# Fitting a three-helix minibinder to a phage head-tail connector protein

A glutamate stands on a helix near the C-terminus of our target, a phage gp6-like head-tail connector protein, with hydrophobic side chains and a histidine for neighbours. An 88-residue minibinder is modelled against this helix and an adjacent loop. Every structure and outcome here comes from computation, not from an assay.

Target sequence: MTLELEKLITEIRQDYQIPPYFQDTGLMRYLEEGKARLDFLNPGQSLDDDYTFRMLLKNYVYYAYHHKVNEWEDNYKALILSWQMGSEVKTHADA

Starting binder: SIRKRKFEILYRQLRKPVKSLVKKPKTEKSEKEKKELRKILNKGIRQYKKAIKNAIKNIKDKKKRKAVVQELKRRMKRVKGLKKELDQ

Structure prediction before any mutation:
């Protein structure tokens, strides 16, 4: 758990109008789930340096909050592939 | 290494829908999915071509430049192979 993820909770509440009675611990569990999934798909990416990673993760939490993670998978499939492709090409070129 | 792992994960994620779509009957839905995947593959190929050009232009160490260009071409060839498979 990092300060980075805690800052995302604030952003998620503001961006998606999450009611105060839904606890931070619930949002943090969704964040950890989403980050683990995205880290597996595109290892070595940093939330500080990758806006697409941050956006995919924040949207994952919103869909998880509404119990619609399958819809997230379907809706962002093409973007996830493009994100993986662009990251892969960039990582090798910078070596 | 992370670089090799990134490409293999990407390749698997691209190959699964290619294999599935090649075998599906031609429907409005399956043709739309093929078009979307073809766009992703084409974009990736353009990105590899640009990266190769940039490496040739910008990497001054001859040995490093050759290694980077060779690997980028190898990976691009694999993605082109998936596109060819999808178009069969």
């Amino acid at each position: 758990m990092t300060l980075e993820l805690e800052k995302l909770i604030t952003e998620i509440r503001q961006d998606y109008q999450i009611p105060p009675y839904f606890q931070d611990t619930g949002l943090m569990r969704y964040l950890e789930e989403g980050k683990a999934r995205l880290d597996f798909l595109n290892p070595g990416q940093s939330l500080d340096d990758d806006y697409t990673f941050r956006m995919l993760l924040k949207n994952y939490v919103y869909y998880a909050y509404h119990h619609k993670v399958n819809e997230w998978e379907d809706n962002y499939k093409a973007l996830i592939l493009s994100w993986q492709m662009g990251s892969e090409v960039k990582t090798h070129a910078d070596a | 290494s992370i670089r090799k792992r990134k490409f293999e994960i990407l390749y698997r994620q691209l190959r699964k829908p290619v294999k599935s779509l090649v075998k599906k009957p031609k429907t409005e839905k399956s043709e739309k999915e093929k078009k979307e995947l073809r766009k992703i593959l084409n974009k990736g190929i353009r990105q590899y071509k640009k990266a190769i050009k940039n490496a040739i232009k910008n990497i001054k160490d001859k040995k490093k430049r050759k290694a980077v260009v060779q690997e980028l071409k190898r990976r691009m060839k694999r993605v082109k192979g998936l596109k060819k498979e999808l178009d069969q």

That glutamate is target E88. At the start it receives a salt bridge from binder R75 and a hydrogen bond from binder Y48, while binder K6, F7 and L10 pack against it. In each round, a script makes one or two swaps in the parent, the best design so far, and the variant is compared with that parent.

## The histidine and the loop

Round 1 makes R5L and E71Q, and predicted affinity falls sharply. In the parent, binder R5 grazes target P43 and binder E71 packs against target H92. The variant cannot be placed reliably on the target, so there are no new contacts to read. Both swaps remove a charge, but neither can be blamed separately, and the parent stays.

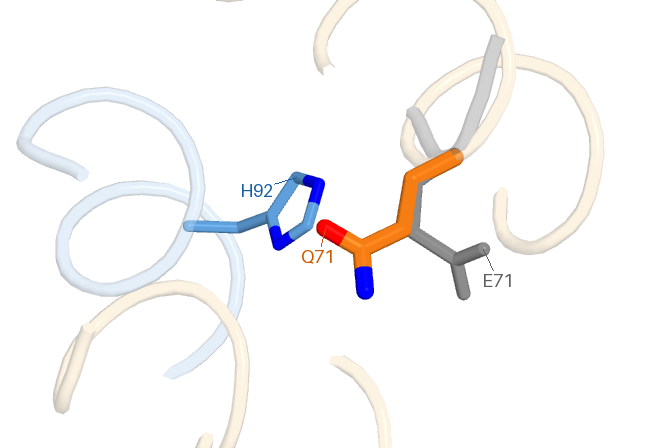
E71Q beside target H92, with the variant laid onto the parent's pose; in the close-ups, the old side chain is gray, the new one orange and target residues blue. Each close-up shows one of several predicted models, with close polar atoms joined by dashes; only those that persist from model to model count as bonds in the text.

In round 2, A67K would seem to leave predicted affinity about where it was. Neither alanine nor lysine at this position in binder helix 3 makes steady contact with the target, so the added charge presumably has no partner there. The swap is not kept.

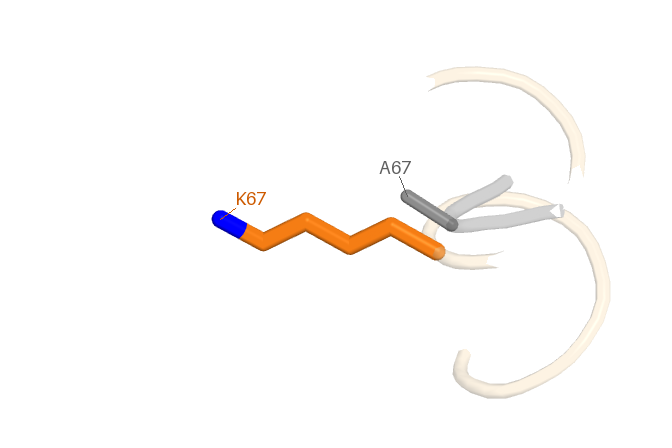
A67K, with no target residue close enough to be drawn.

Once K6A and I40V are introduced in round 3, the modelled interaction weakens. Binder K6 hydrogen-bonds to target N42, Q45 and S87 and to the backbone of P43, bridging loop and helix. Alanine keeps only the packing on P43. In binder helix 2, V40 still packs on target A78 and L81, as isoleucine does. The lost hydrogen bonds are the likelier cause, although the swaps are not separated. Both are dropped.

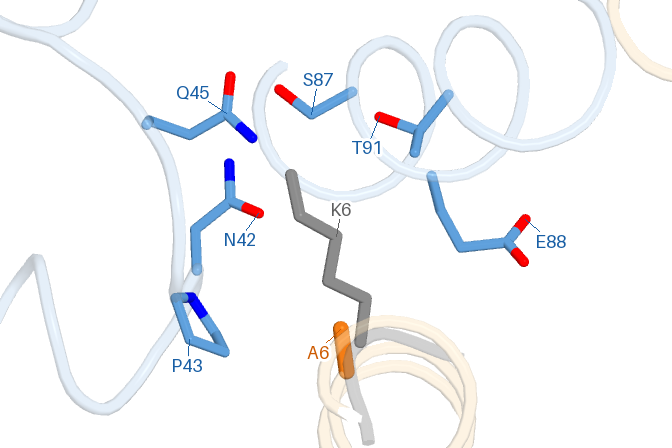
K6A among target N42, P43, Q45, S87, E88 and T91.

Round 4's swaps, P17T and E71G, are expected to strengthen the complex. Binder P17 has no steady target contact, whereas T17 brushes target K77 and L81. Binder G71 gives up most of the glutamate's packing on target H92. Removing proline may let helix 1 form more regularly, and removing glutamate may relieve repulsion near target E88, but both ideas are inferences. The pair enters the parent together.

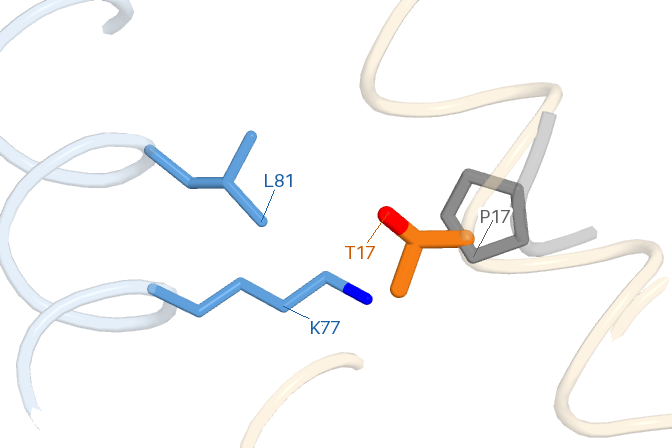
P17T beside target K77 and L81.

Round 5 makes K77R in binder helix 3, and predicted affinity holds about level. The swap preserves the positive charge, and neither side chain touches the target steadily. The parent is unchanged.

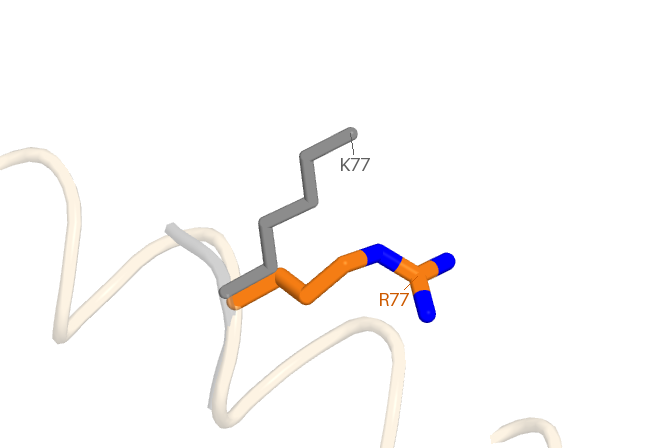
Binder K77R, with no target residue near enough to be shown.

## The hydrophobic face of the target helix

In round 6, L10I appears to lower predicted affinity. Binder L10, in helix 1, packs against target Q84, M85 and E88. Isoleucine touches the same residues, and binder K6 even gains a hydrogen bond to target T91, so the contacts do not explain the loss. Isoleucine branches closer to the backbone, which may fit this surface less well and is less favorable in a helix. Leucine stays.

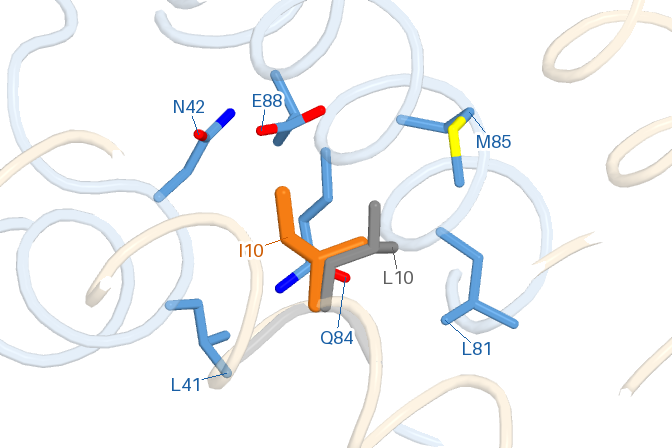
L10I against target Q84, M85 and E88, with L41, N42 and L81 nearby.

With L10R and Y48L in place for round 7, the modelled interaction weakens greatly. No dependable pose emerges. The first swap puts a charge where binder L10 packs against target M85. The second removes the hydroxyl that binder Y48 offers target E88, and the ring that lies on target V89. Either could be costly, and neither is kept.

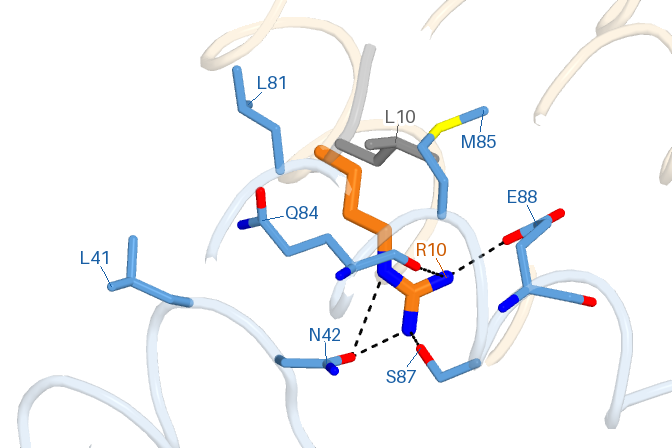
L10R near target L41, L81, Q84, M85, S87 and E88.

Round 8 pairs I40Y with Q47I, and the complex is expected to be much weaker. In the parent, these helix 2 residues pack on target A78 and V89, respectively. Tyrosine may be too bulky at binder position 40, and isoleucine strips the polar amide from position 47. The variant's placement is too uncertain to check either idea, and it is discarded.

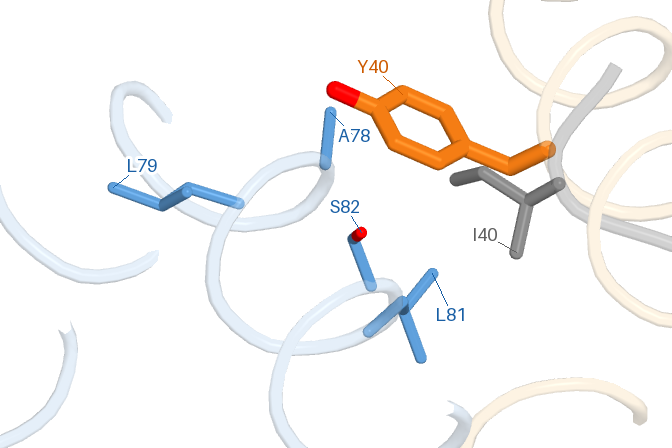
I40Y beside target A78, L79, L81 and S82.

Round 9 makes L10Y and T17D, and predicted affinity drops steeply. Binder Y10 keeps target Q84 and M85 but exchanges E88 for L81, while binder D17 turns a light contact into a salt bridge with target K77. Binder Q47 also moves from target V89 to M85, which suggests that the larger ring shifts the interface. The cause is not isolated, but a new salt bridge evidently does not guarantee a better design. The parent stays.

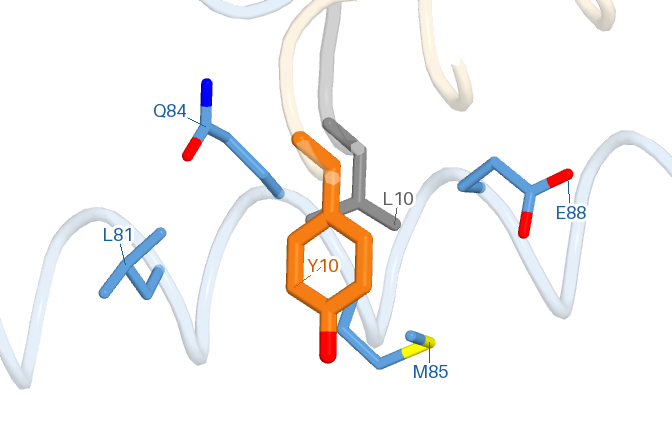
L10Y against target L81, Q84, M85 and E88.

## Around the target's glutamate

In round 10, R3H with K6L seems to leave predicted affinity lower. Binder R3 packs on target T91 and A95, whereas H3 has no steady contact. Binder L6 still packs against target N42, P43, E88 and T91, but its hydrocarbon side chain cannot make the lysine's hydrogen bonds. As in round 3, the loss of those bonds accompanies a poorer result, suggesting that packing alone does not satisfy this polar site. Both swaps are dropped.

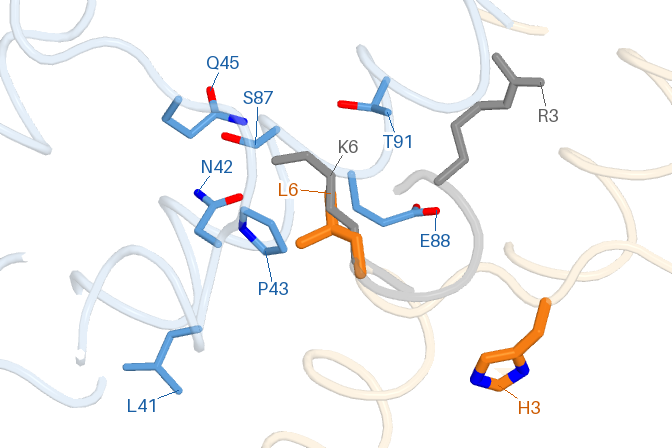
K6L and R3H, with target residues including N42, P43, Q45, S87, E88 and T91.

Once round 11 brings in L10I and G71E, the modelled interaction weakens. Binder E71 regains its packing on target H92, but binder I10 loses target M85. Nearby, binder I9 and L14 lose target L41 and L81, respectively. Since L10I is unfavorable on its own, this round says little about glutamate versus glycine at position 71. The parent keeps L10 and G71.

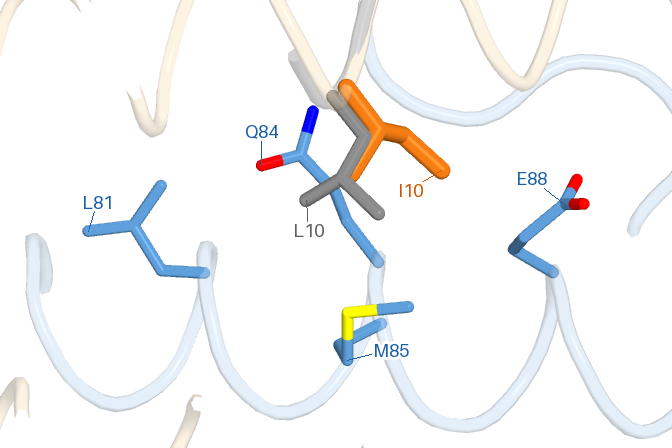
L10I beside target L81, Q84, M85 and E88.

Round 12's swaps, K6Y and Y48T, are expected to weaken the complex severely. The variant has no trustworthy pose. A rigid ring replaces the flexible, charged binder K6, and threonine at binder position 48 is probably too short to reach target E88 as tyrosine does. Two partners of that glutamate change at once, so the loss cannot be apportioned. Neither swap is kept.

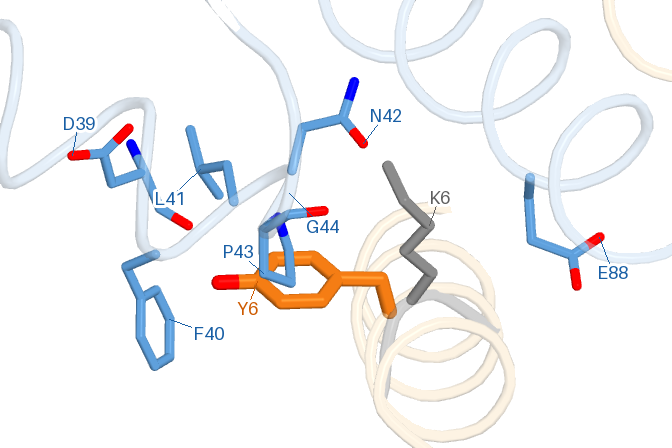
K6Y laid onto the parent's pose, near target residues D39 to G44 and E88.

Round 13 makes R75I alone, and predicted affinity falls. Binder R75, in helix 3, forms a salt bridge with target E88 and packs on target H92. Isoleucine retains the packing but cannot pair with a carboxylate. This single swap gives good grounds to infer that the salt bridge contributes, and arginine stays.

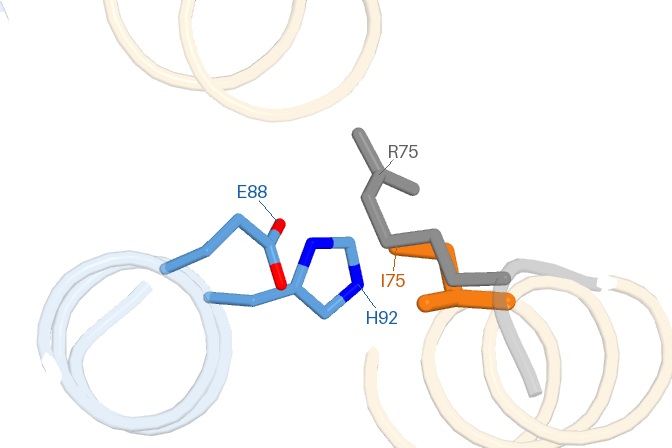
R75I beside target E88 and H92.

In round 14, K6I with L14V would seem to leave predicted affinity far lower. Isoleucine lacks the amino group through which binder K6 engages the target loop, and valine shortens binder L14, which rests on target L81. Both also bring branching close to the backbone of helix 1. The model finds no convincing placement, so these explanations remain tentative, and the parent stands.

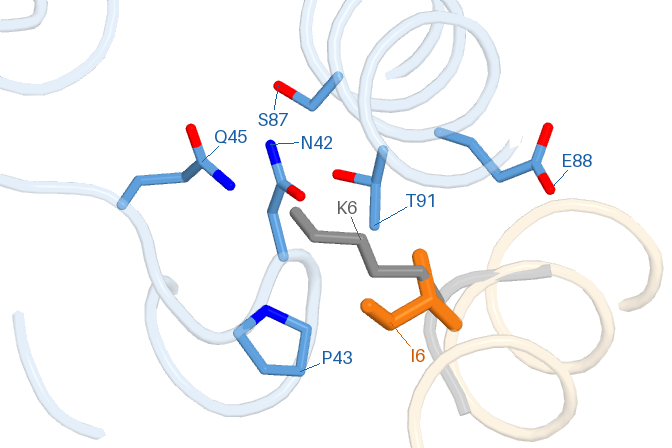
K6I near target N42, P43, Q45, S87, E88 and T91.

## The two ends of the target helix

With F7Y and L72M introduced in round 15, the modelled interaction persists essentially unaltered. Binder Y7 packs on target E88 as phenylalanine does, with no hydrogen bond from its new hydroxyl. Binder M72 keeps the leucine's packing on target H92, and adds a backbone hydrogen bond to H92 and contact with target A93. The extra contacts bring no net benefit, and the pair is not kept.

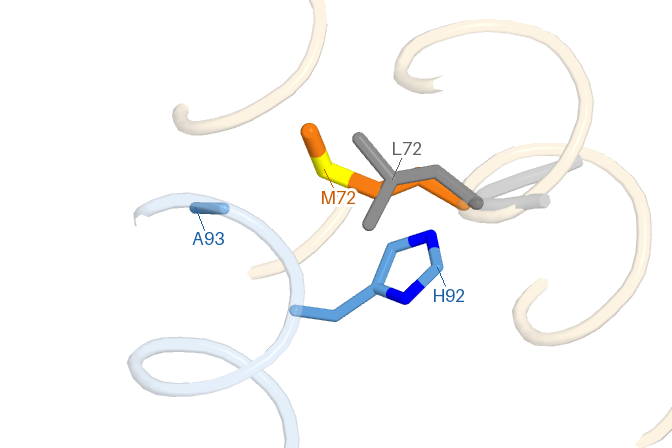
L72M beside target H92 and A93.

Round 16's swap, Q13N, is expected to strengthen the complex. Binder Q13, in helix 1, packs on target L41. Asparagine, shorter by one methylene, instead packs on target L81 and hydrogen-bonds to target Q84. The shorter reach seems to put the amide where it can find a polar partner. The gain belongs to this swap alone, and N13 joins the parent.

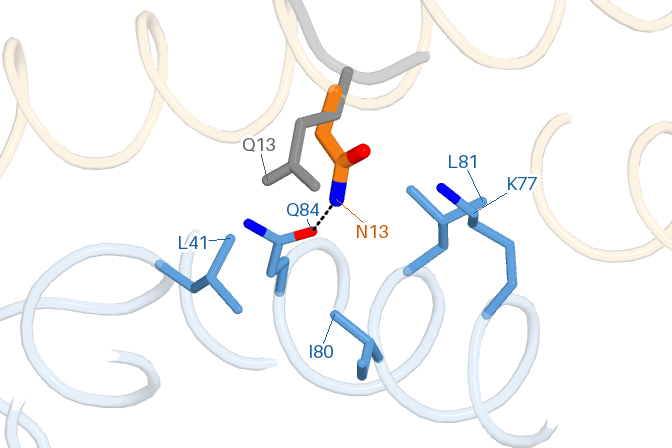
Q13N among target L41, K77, I80, L81 and Q84.

Round 17 makes R3A, and predicted affinity is roughly maintained. Binder R3 packs on target T91 and A95, while alanine only skims target E88 and T91. Binder K64 also loses its hydrogen bond to the backbone of target A95. These peripheral contacts therefore look dispensable, which points toward K6L as the trouble in round 10 without proving it. The parent retains R3.

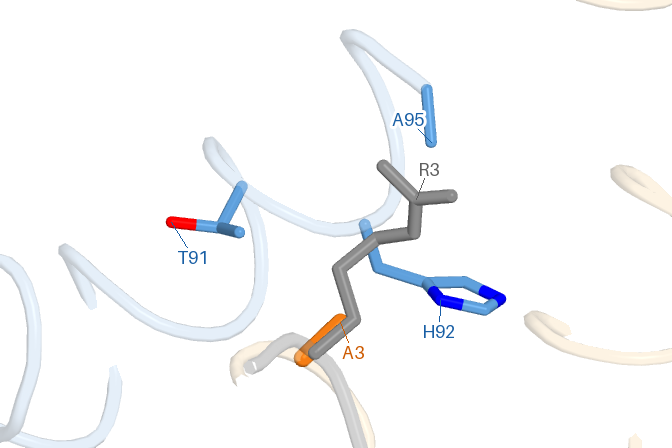
R3A near target T91, H92 and A95.

In round 18, I2L with L72S appears to leave predicted affinity higher. Binder L2 packs on target P43, which isoleucine only grazes. Binder S72 replaces the leucine's packing on target H92 with hydrogen bonding, through both backbone and side chain. Binder V68 also gains a backbone hydrogen bond to H92, and binder Y48 now packs against that histidine. A small hydroxyl side chain may let the histidine settle closer, but the credit cannot be divided between the swaps. Both are kept.

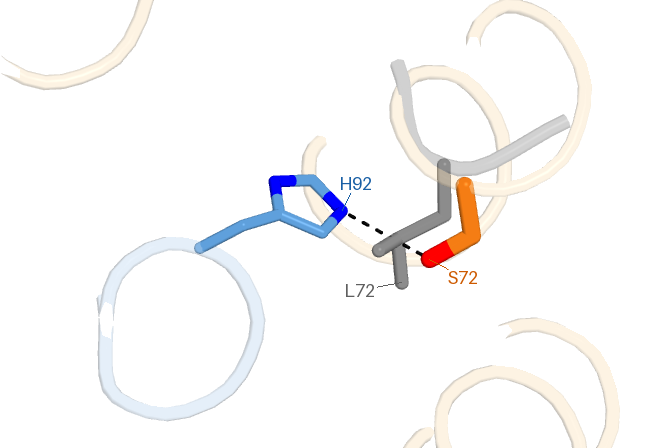
L72S beside target H92.

## The whole interface

The round 18 variant is the best design overall. It carries I2L, Q13N, P17T, E71G and L72S, has a confidently modelled interface, and is predicted to bind far better than the starting binder.

Final binder: SLRKRKFEILYRNLRKTVKSLVKKPKTEKSEKEKKELRKILNKGIRQYKKAIKNAIKNIKDKKKRKAVVQGSKRRMKRVKGLKKELDQ

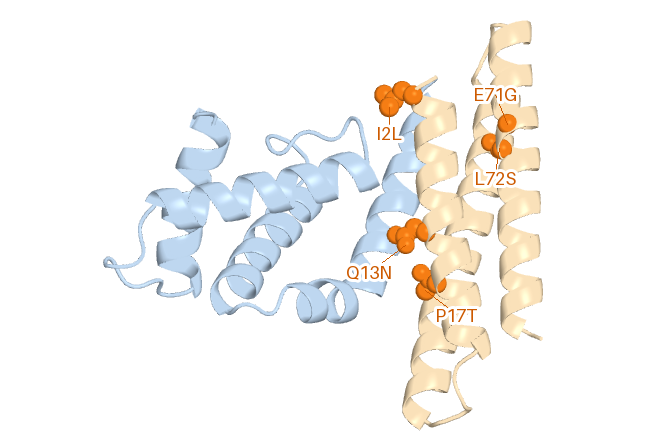
The final complex, with the target pale blue, the binder pale orange and the side chains that differ from the start shown as orange spheres.

The predictions favor a binder that meets target E88 and the nearby loop with polar partners. Binder position 75 calls for a positive side chain, here arginine, to pair with the glutamate. Lysine at position 6 links the loop to target S87, and tyrosine at 48 hydrogen-bonds to E88 while covering target V89. Every variant replacing K6 or Y48 fares worse, although each carries a second swap.

Along the target helix, the predictions favor leucine at binder position 10, against target M85, and the short amide of asparagine at 13, facing target Q84. Binder L14 and I40 supply hydrophobic packing on target L81. At the edges, binder T17 with G71 and L2 with S72 are favored as pairs, while the swaps tried at binder positions 67 and 77, and alanine at 3, make little difference.

The changes to avoid are those that trade the charged groups at binder positions 6 and 75 for uncharged side chains, remove the tyrosine at 48, or alter the shape of the leucine at 10, even to its isomer isoleucine.